# Mutating a nanobody against 2,4-dihydroxyhept-2-ene-1,7-dioic acid aldolase

The target is 2,4-dihydroxyhept-2-ene-1,7-dioic acid aldolase from Alphaproteobacteria.

Target sequence: MSQTTAIVATKNASRYLQQLCKHFAHKVEVEFTRAEGTVTLPFGTCRLSADPEHLSMSGASEADNLPRLERFLENHLARFAFRENPTIEWQRSI

Starting nanobody, numbered sequentially along the chain: DVQLVESGGGLVQPGGSLRLSCAASESIAGVLMMAWYRQGPGEQRELVAVILTSGTTYYADSVKGRFTISRDNAKNMVYLLMSNLRPEDTAVYYCNRPGYEPWGQGTQVTVSS

Every structure and effect described here is computed, not measured.

## Step 1: T56S + R97F + P98K

Good or bad for binding: T56S + R97F + P98K?

Prediction: Very bad.

In the starting design, T56 in CDR2 hydrogen-bonds to the target's N75, while R97 and P98 in CDR3 bond to its N85. Phenylalanine cannot make arginine's side-chain bond, and losing proline may loosen the loop. The variant cannot be placed reliably, so these explanations are tentative.

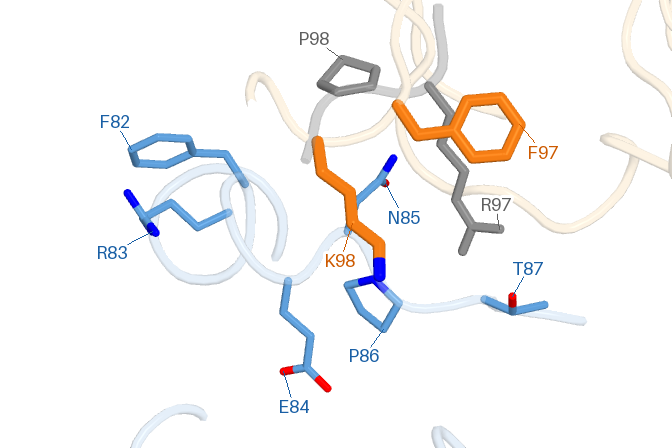
R97F and P98K near target residues F82 to T87, with old side chains gray, new ones orange and the target blue. Dashes in these pictures mark polar contacts in a single prediction; the discussion ignores those that don't recur across predictions.

## Step 2: G30Y + L52Y + T53L

Would G30Y + L52Y + T53L hurt the binder's grip on the target?

Prediction: Yes, it would weaken binding severely.

G30 in CDR1 pairs its backbone with the target's I88. In CDR2, L52 rests against the target's N75 and A78, and T53 hydrogen-bonds to its E74. No dependable complex emerges, perhaps because the mutations add bulk and remove the hydroxyl serving E74.

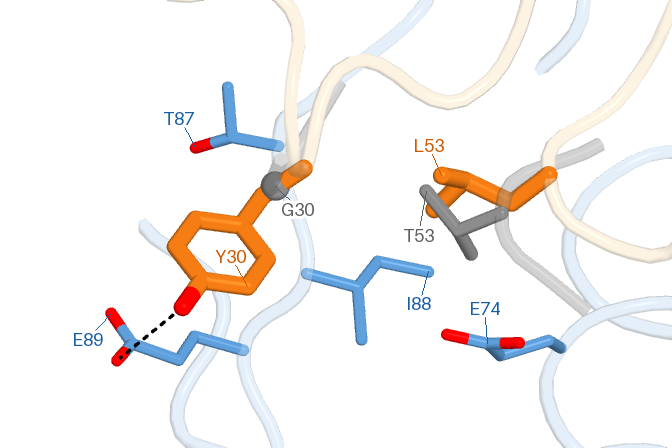
G30Y and T53L beside the target's E74, T87, I88 and E89.

## Step 3: G30I + L32F + R97L

True or false: compared with the current lead, G30I + L32F + R97L changes binding very little.

Prediction: False; binding deteriorates sharply.

L32 in CDR1 nestles among the target's E74, A78, P86 and I88 and pairs its backbone with P86. A rigid ring may fit poorly there, but the arrangement is uncertain, and the hydrogen-bonding G30 and R97 change too.

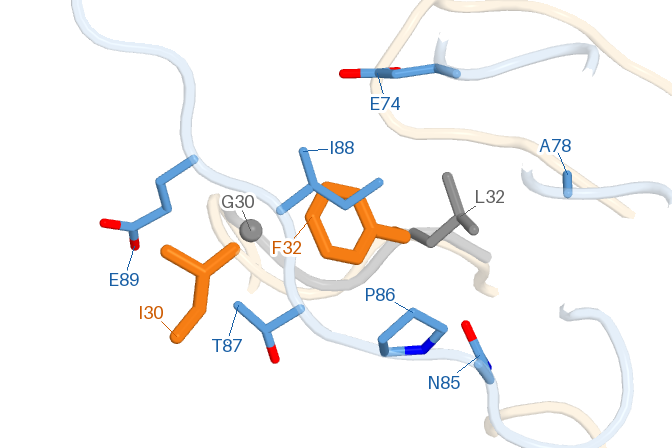
L32F and G30I overlaid on the lead's pose, near the target's A78, P86 and I88.

## Step 4: L52Y + S54N + R97Y

If you tried L52Y + S54N + R97Y, what would you anticipate for binding?

Prediction: A steep decline.

S54 in CDR2 touches the target's R71 and hydrogen-bonds to E74 and N75. Enlarging both it and L52 could crowd that helix, while R97Y alters a partner of the target's N85. Without a trustworthy pose, the cause stays open. The starting design remains the lead.

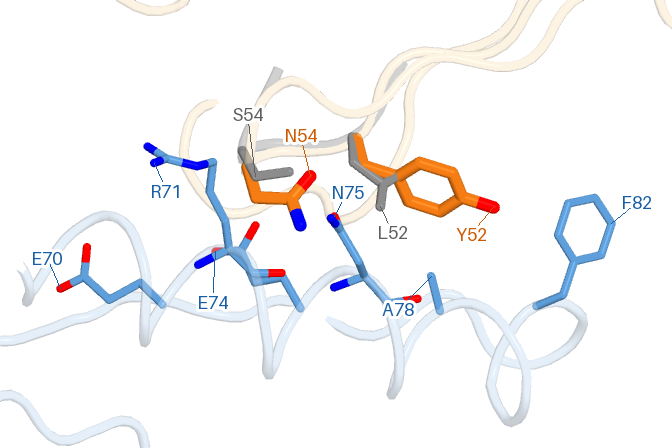
L52Y and S54N overlaid on the lead's pose, near the target's R71, E74, N75 and A78.

## Step 5: V31Q + M33F + S54T

Is binding preserved, improved, or reduced following V31Q + M33F + S54T?

Prediction: Improved.

In CDR1, V31 only grazes the target, whereas Q31 has a polar amide and hydrogen-bonds to both the backbone and side chain of the target's N85. F33 keeps methionine's contacts with the target's F82 and N85 and adds A78. T54 leans on its R71 and E74, without serine's hydrogen bonds in this model.

CDR3 adjusts too: R97 loses its bond to the target's N85 backbone, and Y100 switches there from E84. The three mutations go forward together as the new lead.

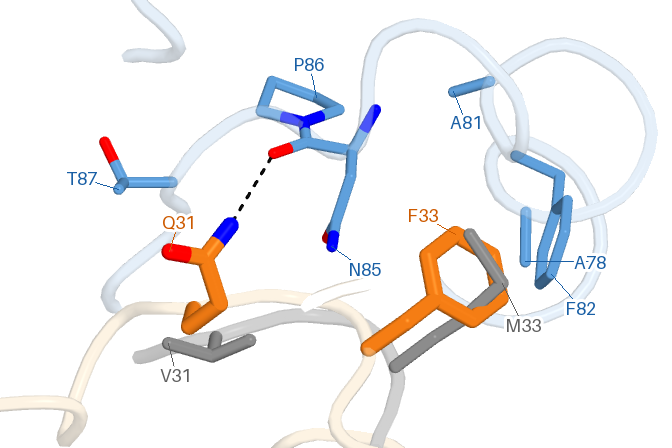
M33F and V31Q beside the target's A78, F82, N85 and P86.

## Step 6: T53R

How does T53R affect this binder compared with the current lead?

Prediction: It probably outperforms the lead.

Threonine offers the target's E74 a hydrogen bond. Arginine lies against that glutamate and forms a salt bridge with it, so the gain plausibly comes from pairing opposite charges. R53 is carried forward.

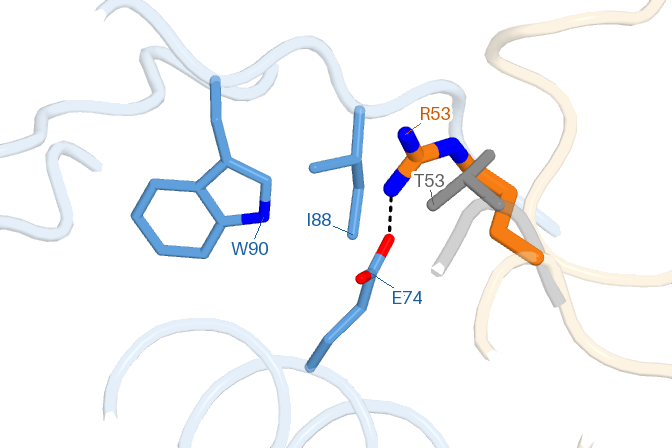
T53R with the target's E74, I88 and W90.

## Step 7: G30W + L32M + Y100F

Is G30W + L32M + Y100F good or bad for binding?

Prediction: Neither good nor bad.

W30 keeps the backbone bond to the target's I88 and adds packing against I88 and E89. M32 retains leucine's contacts and reaches the target's L77. F100 still touches the target's N85 but loses tyrosine's hydrogen bond. Gains and losses may cancel, and the lead is unchanged.

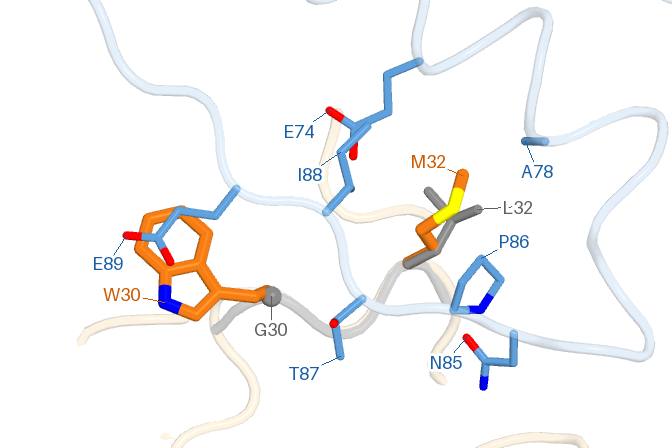
L32M and G30W near the target's A78, P86, I88 and E89.

## Step 8: F33M

Would F33M loosen the binder's hold on the target?

Prediction: Yes, it would weaken binding greatly.

In the lead, F33 spans the target's A78, A81, F82 and N85. Methionine keeps F82 and N85, including the backbone hydrogen bond, but loses both alanines. Their small side chains leave a nonpolar surface that a flat ring appears to cover better. This reversal suggests F33 contributed to the gain in step 5.

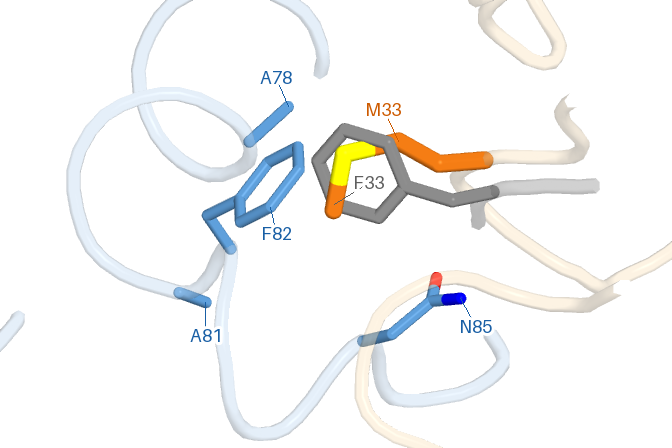
F33M against the target's A78, A81, F82 and N85.

## Step 9: F33W

True or false: F33W makes little difference to binding relative to the current lead.

Prediction: False; binding falls off badly.

Tryptophan is also aromatic, yet this one change leaves the binder without a convincing placement. Its double ring may be too large for the space phenylalanine fills between the target's A78, A81, F82 and N85.

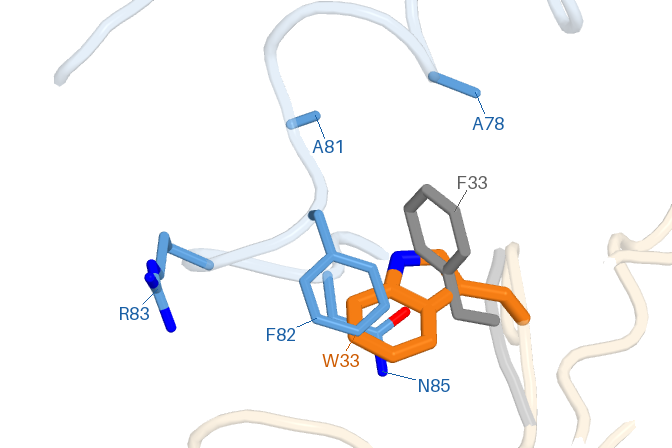
F33W overlaid on the lead's pose, near the target's A78, A81, F82 and N85.

## Step 10: R53M

What would you expect R53M to do to binding?

Prediction: A decline.

Methionine is long but uncharged. It touches the target's I88 and bonds to E74 through its backbone, but the salt bridge disappears. The binder's L52 and T54 gain contacts with E74, while T54 lets go of the target's N75 and L32 of its A78. The new contacts apparently cannot make up for these losses, so R53 stays.

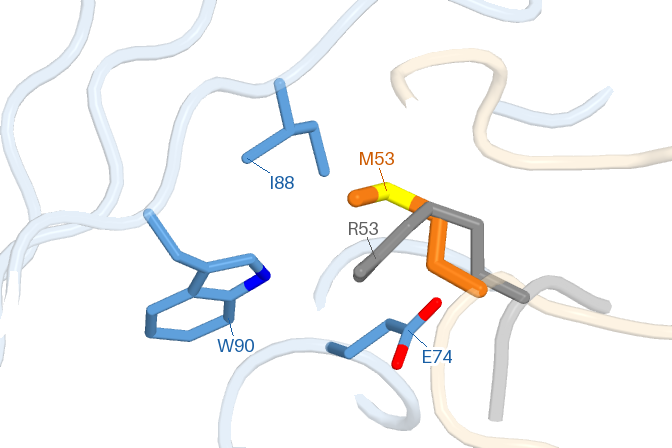
R53M with the target's E74, I88 and W90.

## Step 11: L32M + L52T + G99N

Does L32M + L52T + G99N preserve, improve, or reduce binding?

Prediction: Binding improves.

M32 again extends to the target's L77, as suits a flexible, nonpolar side chain. The smaller T52 gives up leucine's contact with A78 and finds no lasting replacement. In CDR3, G99 only brushes the target's R83, whereas N99 packs against it and hydrogen-bonds to the backbone of R83 and E84.

The binder's R53 also gains contact with I88, and T54 packs less against N75. No mutation is isolated, so the credit belongs to the set, which becomes the lead.

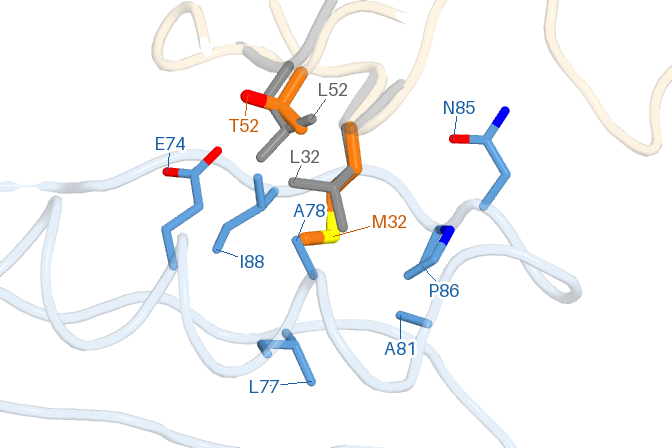
L32M and L52T near the target's L77, A78, P86 and I88.

## Step 12: G30R + M32L + R53S

How does G30R + M32L + R53S compare with the current lead?

Prediction: It probably underperforms by a wide margin.

R30 keeps its backbone bond and gains a salt bridge to the target's E89. However, L32 no longer reaches the target's L77, and S53 trades the E74 salt bridge and packing on E74 and I88 for a hydrogen bond. A new charge pair does not seem to compensate.

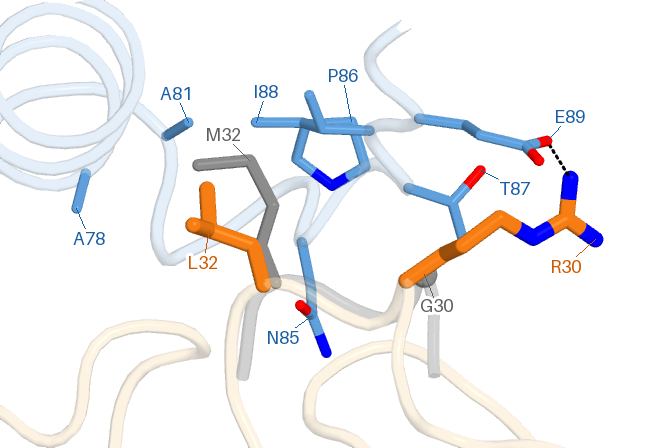
M32L and G30R near the target's A78, P86, I88 and E89.

## Step 13: M32H + R53E + N99Y

Good or bad for binding: M32H + R53E + N99Y?

Prediction: Decidedly bad.

The modelled complex is unreliable, but chemistry offers suspects. E53 would face the like-charged E74 of the target, H32 brings a polar ring to a largely nonpolar patch, and Y99 removes the amide beside the target's R83 and E84.

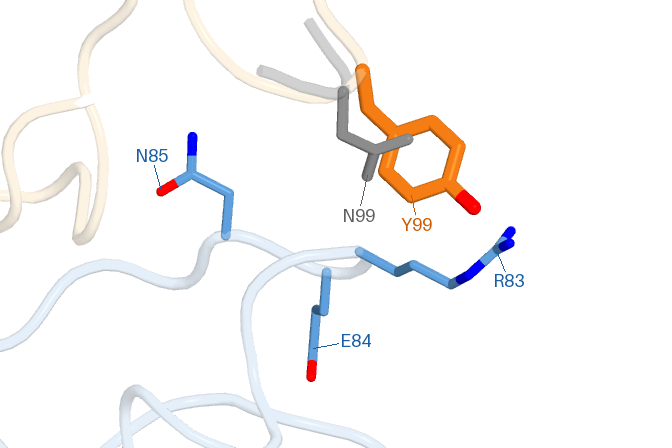
N99Y overlaid on the lead's pose, beside the target's R83, E84 and N85.

## Step 14: F33Y + T52Y + Y100F

Would F33Y + T52Y + Y100F hurt the binder's grip?

Prediction: Yes, it would weaken binding substantially.

These mutations add a hydroxyl to the ring facing the target's F82, enlarge a residue with no stable target contact, and remove the hydroxyl available to its N85. No clear binding mode results. That also holds for the earlier Y52 variants, though each carries other changes.

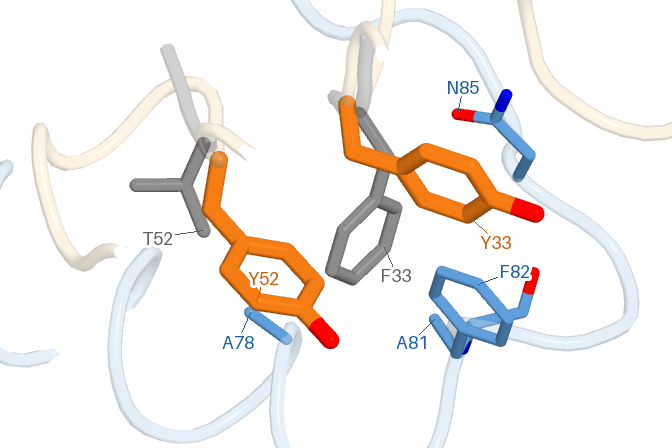
F33Y and T52Y overlaid on the lead's pose, near the target's A78, A81, F82 and N85.

## Step 15: F33Y + R53K + T54S

True or false: F33Y + R53K + T54S leaves binding close to that of the current lead.

Prediction: False; binding deteriorates markedly.

Y33 keeps phenylalanine's contacts and adds hydrogen bonds to the target's backbone at A78 and F82. K53 preserves the E74 salt bridge, and S54 still bonds to N75, losing only its packing on E74. The contacts do not explain so large a drop.

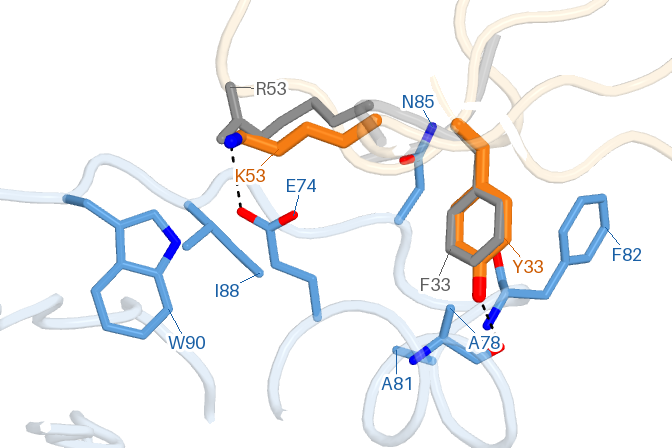
F33Y and R53K near the target's E74, A78, F82 and I88.

## Step 16: F33A + T54V + Y100L

What outcome for binding would you anticipate from F33A + T54V + Y100L?

Prediction: A large decline.

Alanine removes the ring covering the target's A78, A81 and F82. Valine and leucine lack the hydroxyls that T54 and Y100 can offer its N75 and N85. Any of these losses could matter, and the variant's position on the target is unresolved.

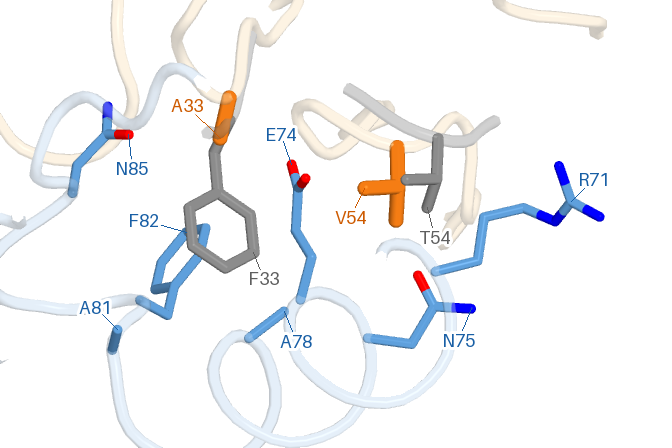
F33A and T54V overlaid on the lead's pose, near the target's E74, N75, A78 and F82.

## Step 17: G30S + F33A + N99S

Is binding preserved, improved, or reduced after G30S + F33A + N99S?

Prediction: Greatly reduced.

The F33 ring is again missing, S99 may be too short to reach the target's R83 and E84 backbone, and S30 adds a side chain beside its I88. No credible pose is found. Given the single mutations at position 33, F33A is a likely contributor.

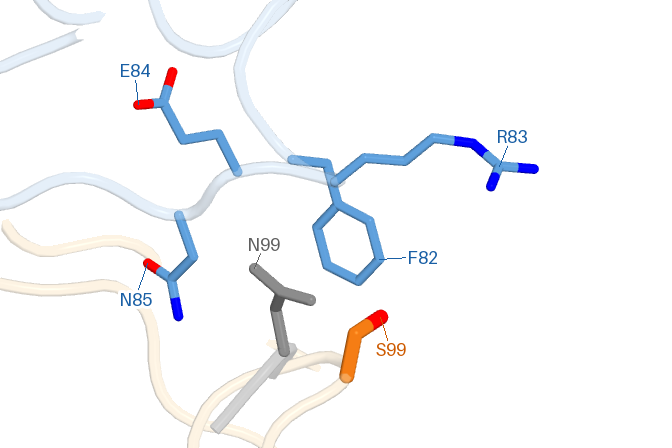
N99S overlaid on the lead's pose, beside target residues F82 to N85.

## The final design

The best design is the lead from step 11, carrying V31Q + L32M + M33F + L52T + T53R + S54T + G99N. It has a confidently modelled interface and is predicted to bind far better than the starting nanobody.

Final sequence: DVQLVESGGGLVQPGGSLRLSCAASESIAGQMFMAWYRQGPGEQRELVAVITRTGTTYYADSVKGRFTISRDNAKNMVYLLMSNLRPEDTAVYYCNRPNYEPWGQGTQVTVSS

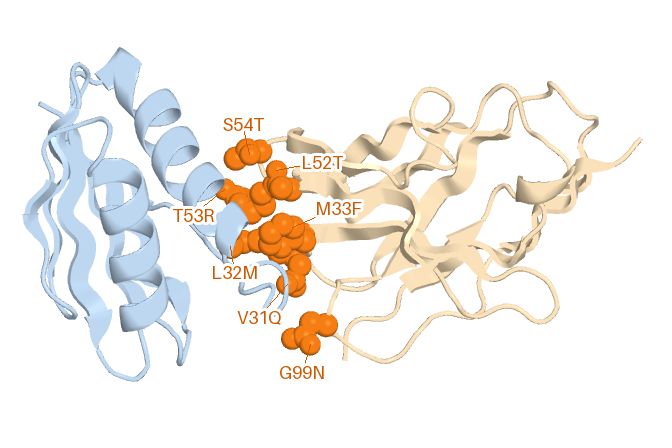
The final complex, with the target pale blue, the binder pale orange and the mutated side chains as orange spheres.

## What this target wants

The predictions most clearly favor two binder residues, each tested by single mutations. Position 33 wants phenylalanine over the target's A78, A81, F82 and N85. Position 53 wants arginine, paired with the target's E74.

Other preferences rest on combined mutations and modelled contacts. Methionine at binder position 32 reaches the target's L77, while the backbones at 30 and 32 pair with its I88 and P86. The target's loop from R83 to N85 takes hydrogen bonds from Q31, N99, Y100 and the backbones of F33 and P98. The binder's V50 and P98 help cover F82, and T54 bonds to N75.

The predictions argue against methionine or tryptophan at 33 and against giving up the positive charge at 53. Tyrosine or alanine at 33 and tyrosine at 52 also look risky, though they appear only alongside other changes. Even substitutions that seem conservative and keep most contacts can, in combination, sharply lower predicted binding.